Scientist: The target is a flavin reductase from Micromonosporaceae: MNALPSPGPAHVPSRPSWACAGCGAPWPCPAARTNLTGQYAERTVDLAVYLCMQLHDATGDLLRHHPDDLPGPAEFHARFVGWVRHRRQR

The starting design is a 67-residue minibinder: MKKKKKKRKKKFEEFLRAFRRYLKRSKSKKAREKAKQILEYYLDAYEDFDIEGFDVAAARRLLKEFD

Here is the predicted structure of the unmutated complex.
């Protein structure tokens, strides 16, 4: 775990698979989530926008490469944006 | 600020084109239904976060086109 953002290419998505280029786990992998949370800190809306843009690209890749094997909609959505913390009433 | 919103708008337009292409080519009603649900969950995320630059009306029209 890094206290500072890593400058390397490590935990970015590989397309069209959307596996993490650094570790091979489904992107956003645990390290990517940690890095993004630190990078965006309290800017939760900006993080959500970024992740929605990645979800755009991932959905397009799914439609092209796995048209008959789409993931569960709720599960796919949660993978990209469901882990973003909504810090209300805390 | 407007530069960031314009970039999101372009990316959304590309996304909808891919989605429309998929819906036109798909011969499976089940696959189309699942794809439409993916888009609907995506719209919910945009509404939850009040994200500008996403043309929800255009996305809704696409869903109706393939009812």
């Amino acid at each position: 775990m890094n206290a500072l953002p890593s400058p390397g290419p490590a935990h970015v998505p590989s397309r069209p698979s959307w596996a993490c280029a650094g570790c091979g786990a489904p992107w956003p992998c645990p390290a990517a989530r940690t890095n993004l949370t630190g990078q965006y800190a309290e800017r939760t809306v900006d993080l959500a926008v970024y992740l929605c843009m990645q979800l755009h690209d991932a959905t397009g890749d799914l439609l092209r490469h796995h048209p008959d094997d789409l993931p569960g909609p709720a599960e796919f959505h949660a993978r990209f944006v469901g882990w973003v913390r909504h810090r209300r009433q805390r | 600020m407007k530069k960031k919103k314009k970039k999101r708008k372009k990316k959304f337009e590309e996304f909808l084109r891919a989605f429309r292409r998929y819906l036109k080519r798909s011969k499976s009603k089940k696959a189309r239904e699942k794809a439409k649900q993916i888009l609907e969950y995506y719209l919910d995320a945009y509404e939850d976060f009040d994200i500008e630059g996403f043309d929800v009306a255009a996305a809704r029209r696409l869903l109706k086109e393939f009812d």

How does it sit?

Colleague: The structures and binding effects are all computed rather than measured, so they may be mistaken. The binder's first helix runs along target Met53, His56, Thr59 and Leu63. Its second stretches from target Leu70 and Pro73 past His77 and Cys52 to Ala48, and the following loop touches target Val49 and His56. Each step alters the best binder so far, the template.

Scientist: Does the Phe15Thr + Tyr46Phe variant lose affinity?

Colleague: Yes, predicted affinity is lost. Phe15 lies against target His56 and Thr59, and Tyr46 against target Cys52. Losing a ring or a hydroxyl could matter, but the variant cannot be placed reliably.

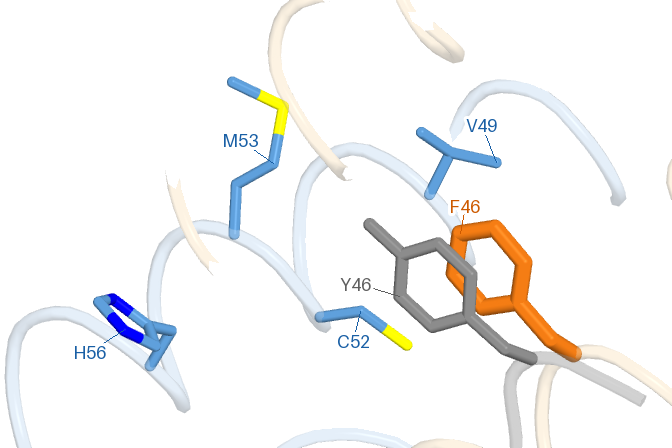
Tyr46Phe beside target Cys52 and His56, with the old side chain gray, the new orange and target residues blue. In every panel, a dashed line is a polar contact in that particular model; only those that persist from model to model count as bonds in the text.

Scientist: With Lys11Ile + Ala18Tyr + Ile51Val, does the binder hold on differently?

Colleague: Yes, it is predicted to lose hold, and its position becomes uncertain. Isoleucine cannot keep Lys11's salt bridge to target Asp57, and valine may reach target Val49 less well. Ala18 has no stable contact to lose.

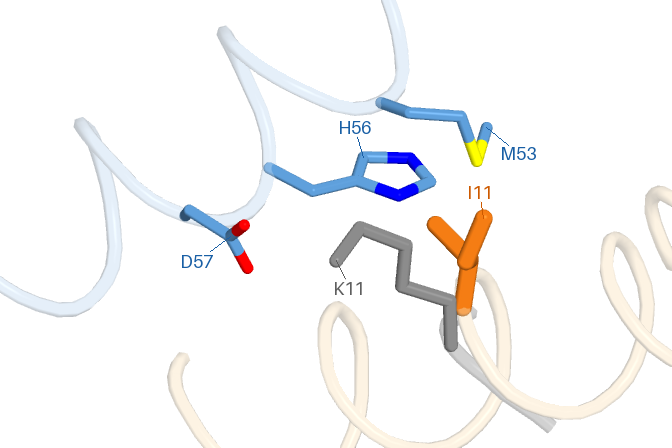
Lys11Ile, overlaid on the template's pose, near target Met53, His56 and Asp57.

Scientist: Describe Phe12His + Gln37Ile + Ile51Tyr.

Colleague: Decline, as modelled. The original residues touch target His56, Pro73 and Val49, respectively. No dependable arrangement emerges to show which substitution matters.

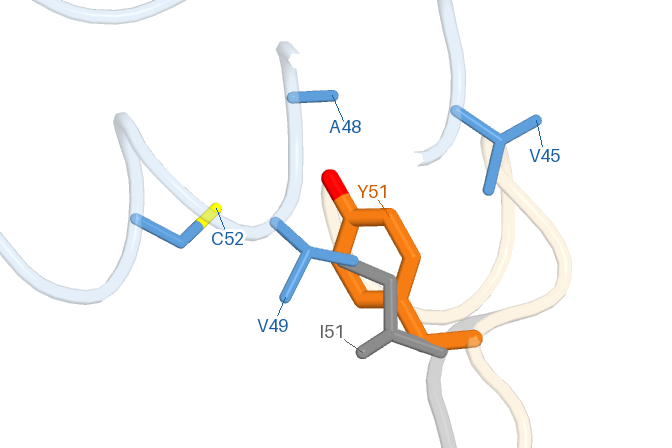
Ile51Tyr near target Ala48, Val49 and Cys52.

Scientist: Is Phe12Leu + Tyr46Pro harmful or helpful?

Colleague: Harmful, the prediction says, with no clear docking. The rings against target His56 and Cys52 go, and proline, lacking a backbone amide hydrogen, probably disrupts the second helix.

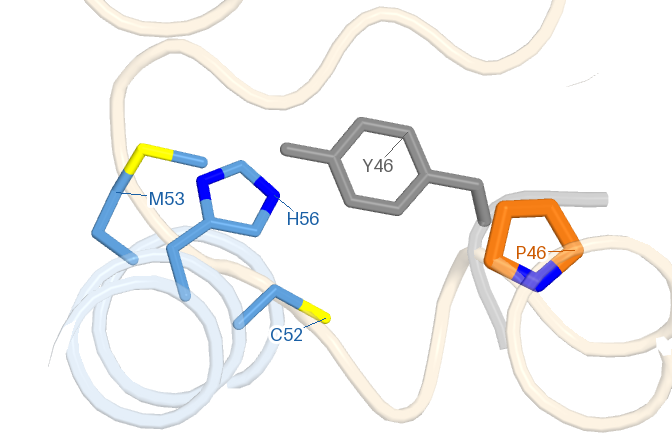
Tyr46Pro, overlaid on the template's pose, near target Cys52, Met53 and His56.

Scientist: Does Lys34Trp + Phe49Trp cost affinity?

Colleague: No, it gains predicted affinity and becomes the template. Lys34 touches target Leu70 and Pro73. Trp34 adds target Thr59, Leu62, Leu63, Pro71 and Phe76, and hydrogen-bonds to the backbone of Pro71 instead of Leu70. Trp49 keeps target Ala48 and His86 while adding Thr44, Val45 and Val84. Broader rings seem to suit both largely nonpolar patches, although binder Ala45 loses its packing against target His77.

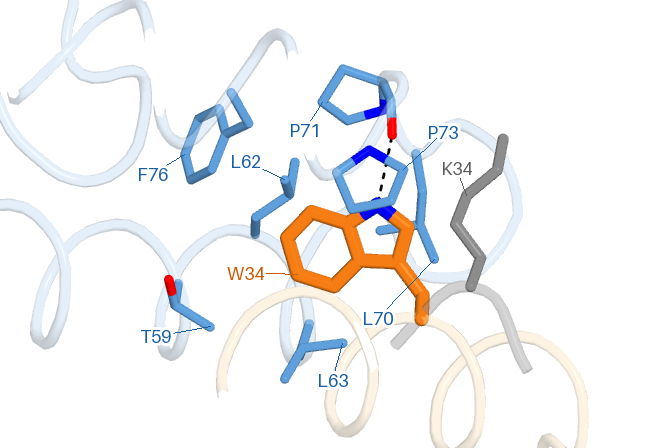
Lys34Trp among target Leu63, Leu70, Pro71, Pro73 and Phe76.

Scientist: Does Tyr22Ala + Ile38Met change the hold?

Colleague: Yes, the modelled hold weakens. Ile38 rests on target Pro73, Phe76 and His77, while Tyr22 has no lasting contact in this template. The variant's placement is too uncertain to reveal a cause.

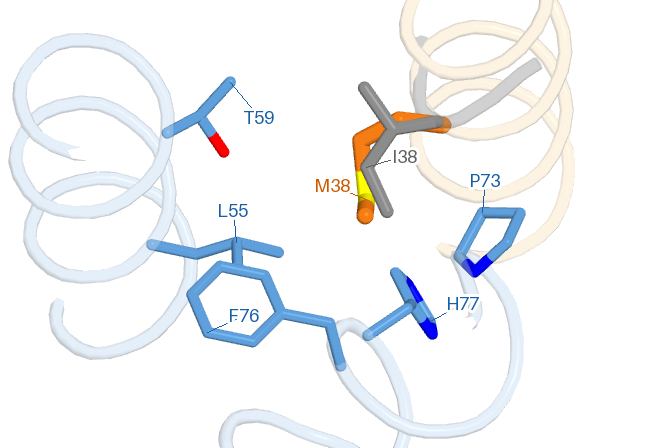
Ile38Met near target Pro73, Phe76 and His77.

Scientist: A verdict on Phe15Tyr + Tyr46Ile?

Colleague: Decline, by prediction. Tyr15 keeps target His56 and adds Met53, but Ile46 gives up the packing on target Cys52 and the hydrogen bond to His56. Isoleucine is shorter and has no hydroxyl, which may explain it.

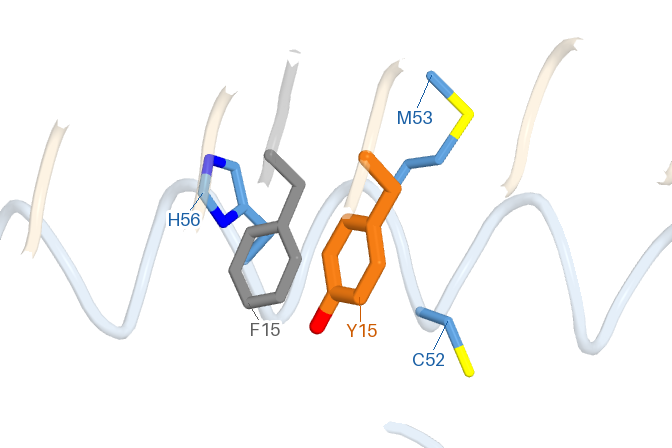
Phe15Tyr beside target Cys52, Met53 and His56.

Scientist: Does Phe19Ile + Ala45Ser + Asp48Glu help or harm?

Colleague: It helps predicted binding, and all three carry forward. Ala45 only grazes target His77, whereas Ser45 hydrogen-bonds to it, a plausible benefit of a small polar group. Position 19 shifts its faint contact from target Thr59 to Leu63, and Glu48 drops Asp48's contact with target His86. Their separate contributions are unknown.

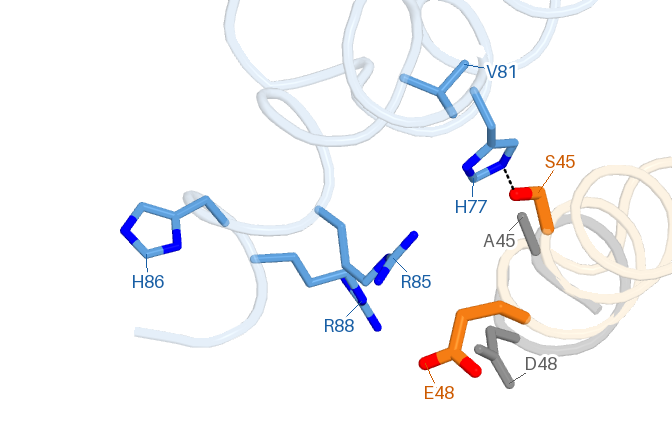
Asp48Glu + Ala45Ser near target His77, Val81 and His86.

Scientist: Does Trp34Met + Phe54Val lose affinity?

Colleague: Yes, the predicted loss is large. Trp34 covers target Leu63, Leu70 and Pro73 and bonds to Pro71's backbone; methionine keeps only Leu70. Val54 loses Phe54's contact with target His56. Both replacements seem too small to cover these surfaces.

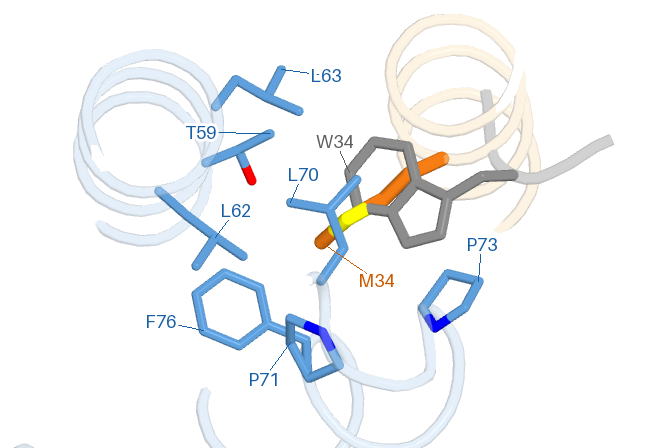
Trp34Met among target Leu63, Leu70, Pro71 and Pro73.

Scientist: If we swap in Gln37Asp + Tyr46Lys, is the hold different?

Colleague: Yes, it is expected to be far weaker, with no trustworthy placement. Gln37 lies on target Pro73, and Tyr46 on target Cys52 and His56, hydrogen-bonding to the latter. Charges may be costly to bury there.

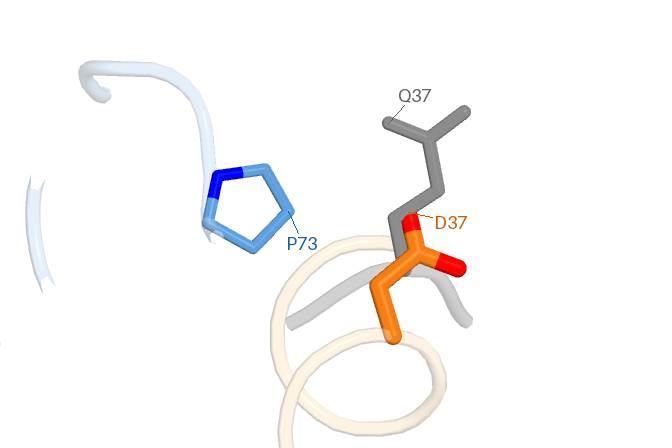
Gln37Asp beside target Pro73.

Scientist: Sum up Trp34Leu + Tyr42Asp.

Colleague: A steep predicted decline. Leucine cannot supply tryptophan's hydrogen bond to target Pro71. Aspartate replaces a tyrosine that meets target Leu55, His56 and His77 and bonds to Thr59. Both losses plausibly hurt, though the new contacts are unresolved.

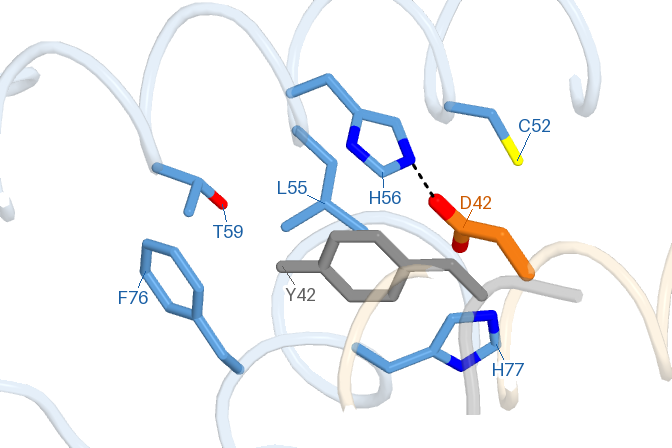
Tyr42Asp near target Leu55, His56, Thr59 and His77.

Scientist: Is Ile38Met + Ile51Met harmful or helpful?

Colleague: Helpful, as computed, and this becomes the template. Position 38 extends from target Pro73 to Leu55 and His77 as well, while position 51 adds target Cys52 to Ala48 and Val49. Flexible, unbranched methionine may reach where isoleucine cannot. The earlier setback with Met38 could therefore reflect Tyr22Ala or the different template.

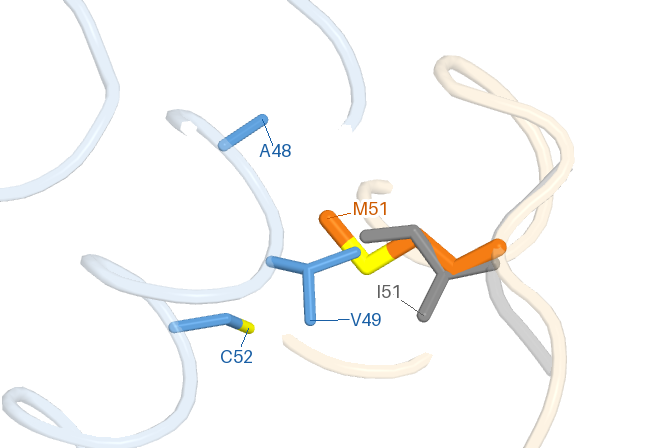
Ile51Met beside target Ala48, Val49 and Cys52.

Scientist: Does Phe12Gln + Leu63Ile cost the binder affinity?

Colleague: No, predicted affinity rises greatly, and both are kept. Gln12 touches target His56 as Phe12 does, and binder position 63, in the third helix, has no stable target contact either way. Binder Lys11 gains packing on target His56 and Asp57, but binder Glu14 also approaches that like-charged aspartate. These contacts don't explain so large a gain.

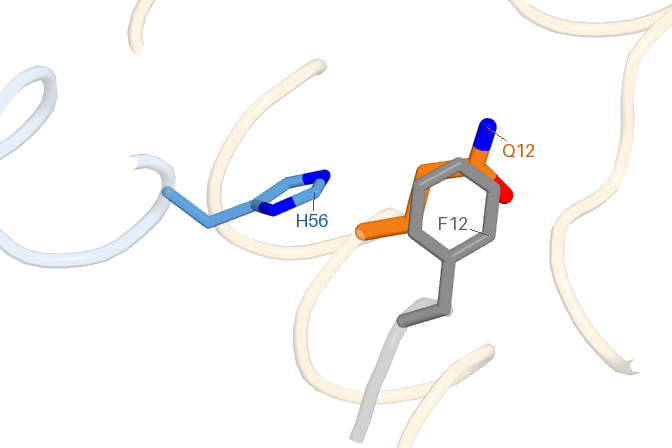
Phe12Gln beside target His56.

Scientist: Does Tyr41Glu + Trp49Phe + Met51Ile alter the hold?

Colleague: Yes, the modelled hold is much weaker. Position 41 loses target Pro73, position 49 loses target Val45, and position 51 loses target Ala48 and Cys52. Thinner nonpolar coverage at all three sites is the likely reason.

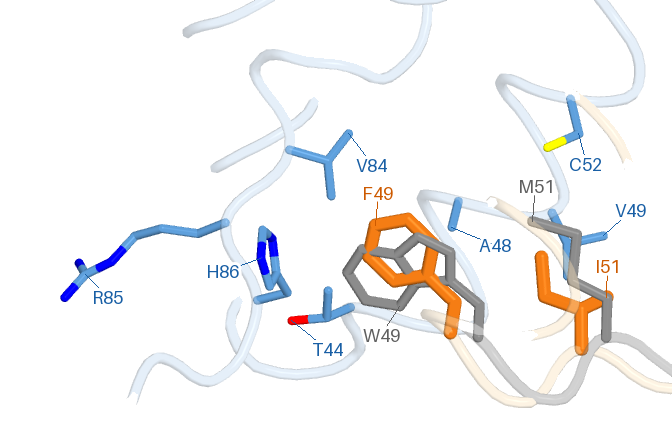
Trp49Phe + Met51Ile near target Thr44, Ala48, Val49, Cys52 and His86.

Scientist: Briefly, what comes of Lys7Glu + Gln12Met + Phe15Tyr?

Colleague: A sharp decline in predicted binding. Position 7 still just brushes target Met53, Met12 makes less contact with target His56 than glutamine does, and Tyr15 keeps target His56 and Thr59. Binder Ile19 and Tyr22 lose target Leu63 and Pro67, respectively, so the first helix may sit less snugly.

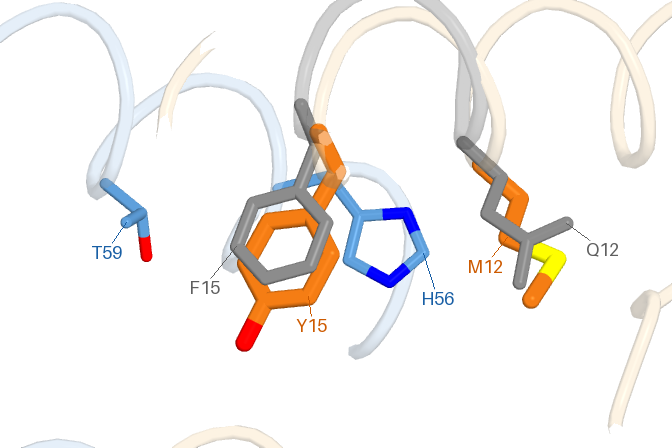
Phe15Tyr + Gln12Met beside target His56 and Thr59.

Scientist: Would Trp34Leu + Gln37Leu help or harm?

Colleague: It is predicted to do considerable harm, leaving no reliable bound arrangement. Both original residues touch target Pro73. Leucine is nonpolar but lacks tryptophan's breadth and its hydrogen bond to target Pro71, suggesting that hydrophobicity alone is insufficient.

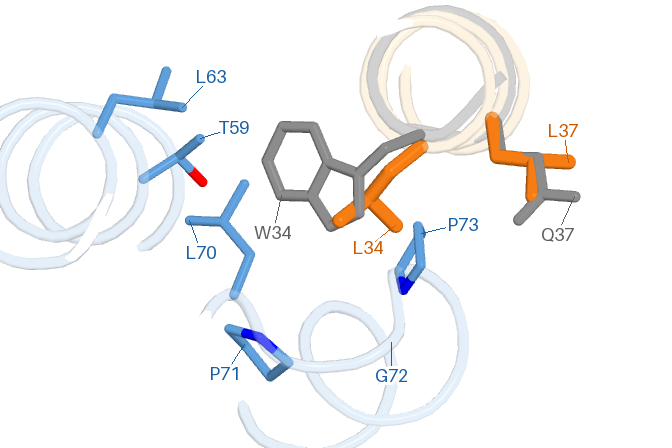
Trp34Leu + Gln37Leu, overlaid on the template's pose, near target Leu70, Pro71 and Pro73.

Scientist: Is affinity lost with Arg8Phe + Gln37Thr?

Colleague: Yes, a great deal, by prediction. Phe8 adds target Cys52 and His56 to the Val49 and Met53 that arginine touches, and Thr37 keeps target Pro73. However, binder Tyr41 loses target Pro73, and binder Tyr42 loses its bond to the backbone of target His56. The added ring may displace neighbors, or branched threonine may suit the helix poorly.

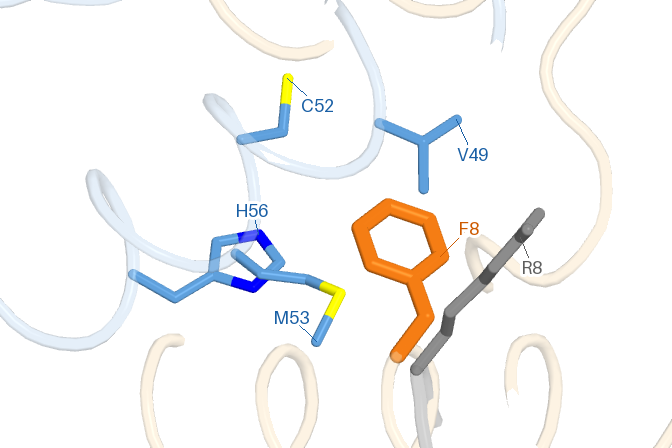
Arg8Phe near target Val49, Cys52, Met53 and His56.

Scientist: With Gln37Glu + Tyr41Phe + Tyr46His, does it hold on differently?

Colleague: Yes, far less well in the prediction. Glu37 still meets target Pro73. Phe41 keeps its packing but loses the backbone hydrogen bond to target His77, and His46 loses tyrosine's contacts with target Cys52 and His56. Histidine may be too short there.

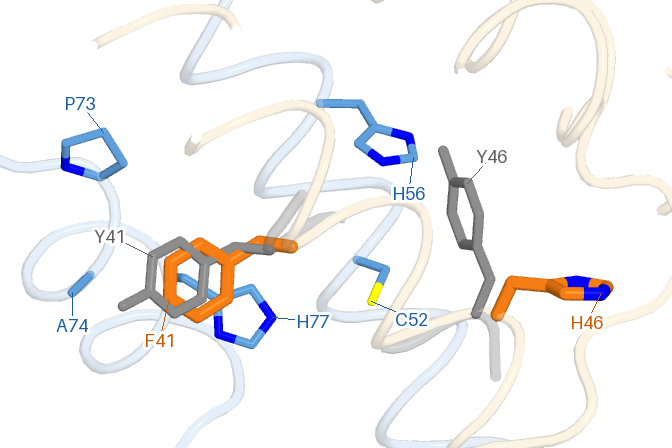
Tyr41Phe + Tyr46His near target Cys52, His56, Pro73 and His77.

Scientist: And a short verdict on Met38Leu + Trp49Asp?

Colleague: A large predicted decline. Met38 touches target Thr59 and Pro73, and Trp49 spans target Thr44, Val45, Ala48, Val84 and His86. A small charged side chain probably suits that second patch badly, though the variant has no dependable pose to confirm it.

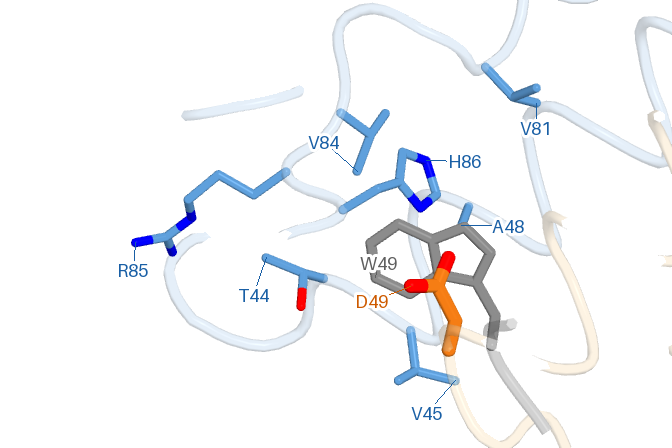
Trp49Asp among target Thr44, Val45, Ala48, Val84 and His86.

Scientist: Which design comes out best overall?

Colleague: The template carrying Phe12Gln + Phe19Ile + Lys34Trp + Ile38Met + Ala45Ser + Asp48Glu + Phe49Trp + Ile51Met + Leu63Ile. It is predicted to bind far better than the start, with a confidently modelled interface.

Its sequence is: MKKKKKKRKKKQEEFLRAIRRYLKRSKSKKAREWAKQMLEYYLDSYEEWDMEGFDVAAARRLIKEFD

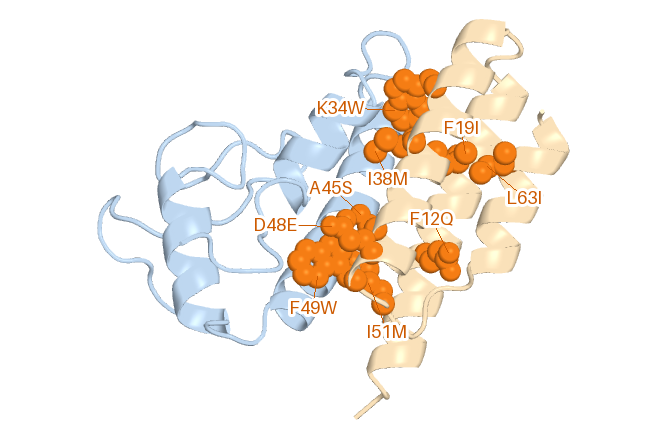
The final complex, with the target pale blue, the binder pale orange and side chains that differ from the start as orange spheres.

Scientist: What does this target want from a binder?

Colleague: The predictions favor a tryptophan toward each end of the second helix: Trp34 over target Leu63, Leu70 and Pro73, bonding to Pro71's backbone, and Trp49 over target Val45, Ala48 and Val84. Between them they favor tyrosines that both pack and hydrogen-bond, with Tyr41 at target His77, and Tyr42 and Tyr46 around target Cys52 and His56. Flexible nonpolar methionines suit binder positions 38 and 51, and a small hydroxyl suits 45. On the first helix, the favored design has Lys11 paired with target Asp57, and Gln12 and Phe15 against target His56.

They disfavor shrinking either tryptophan, replacing Tyr46, or putting charges in place of the second helix's interface rings. Every variant replacing Gln37 or Phe15 also fares worse. Because the substitutions always come in groups, each single-position preference remains an inference.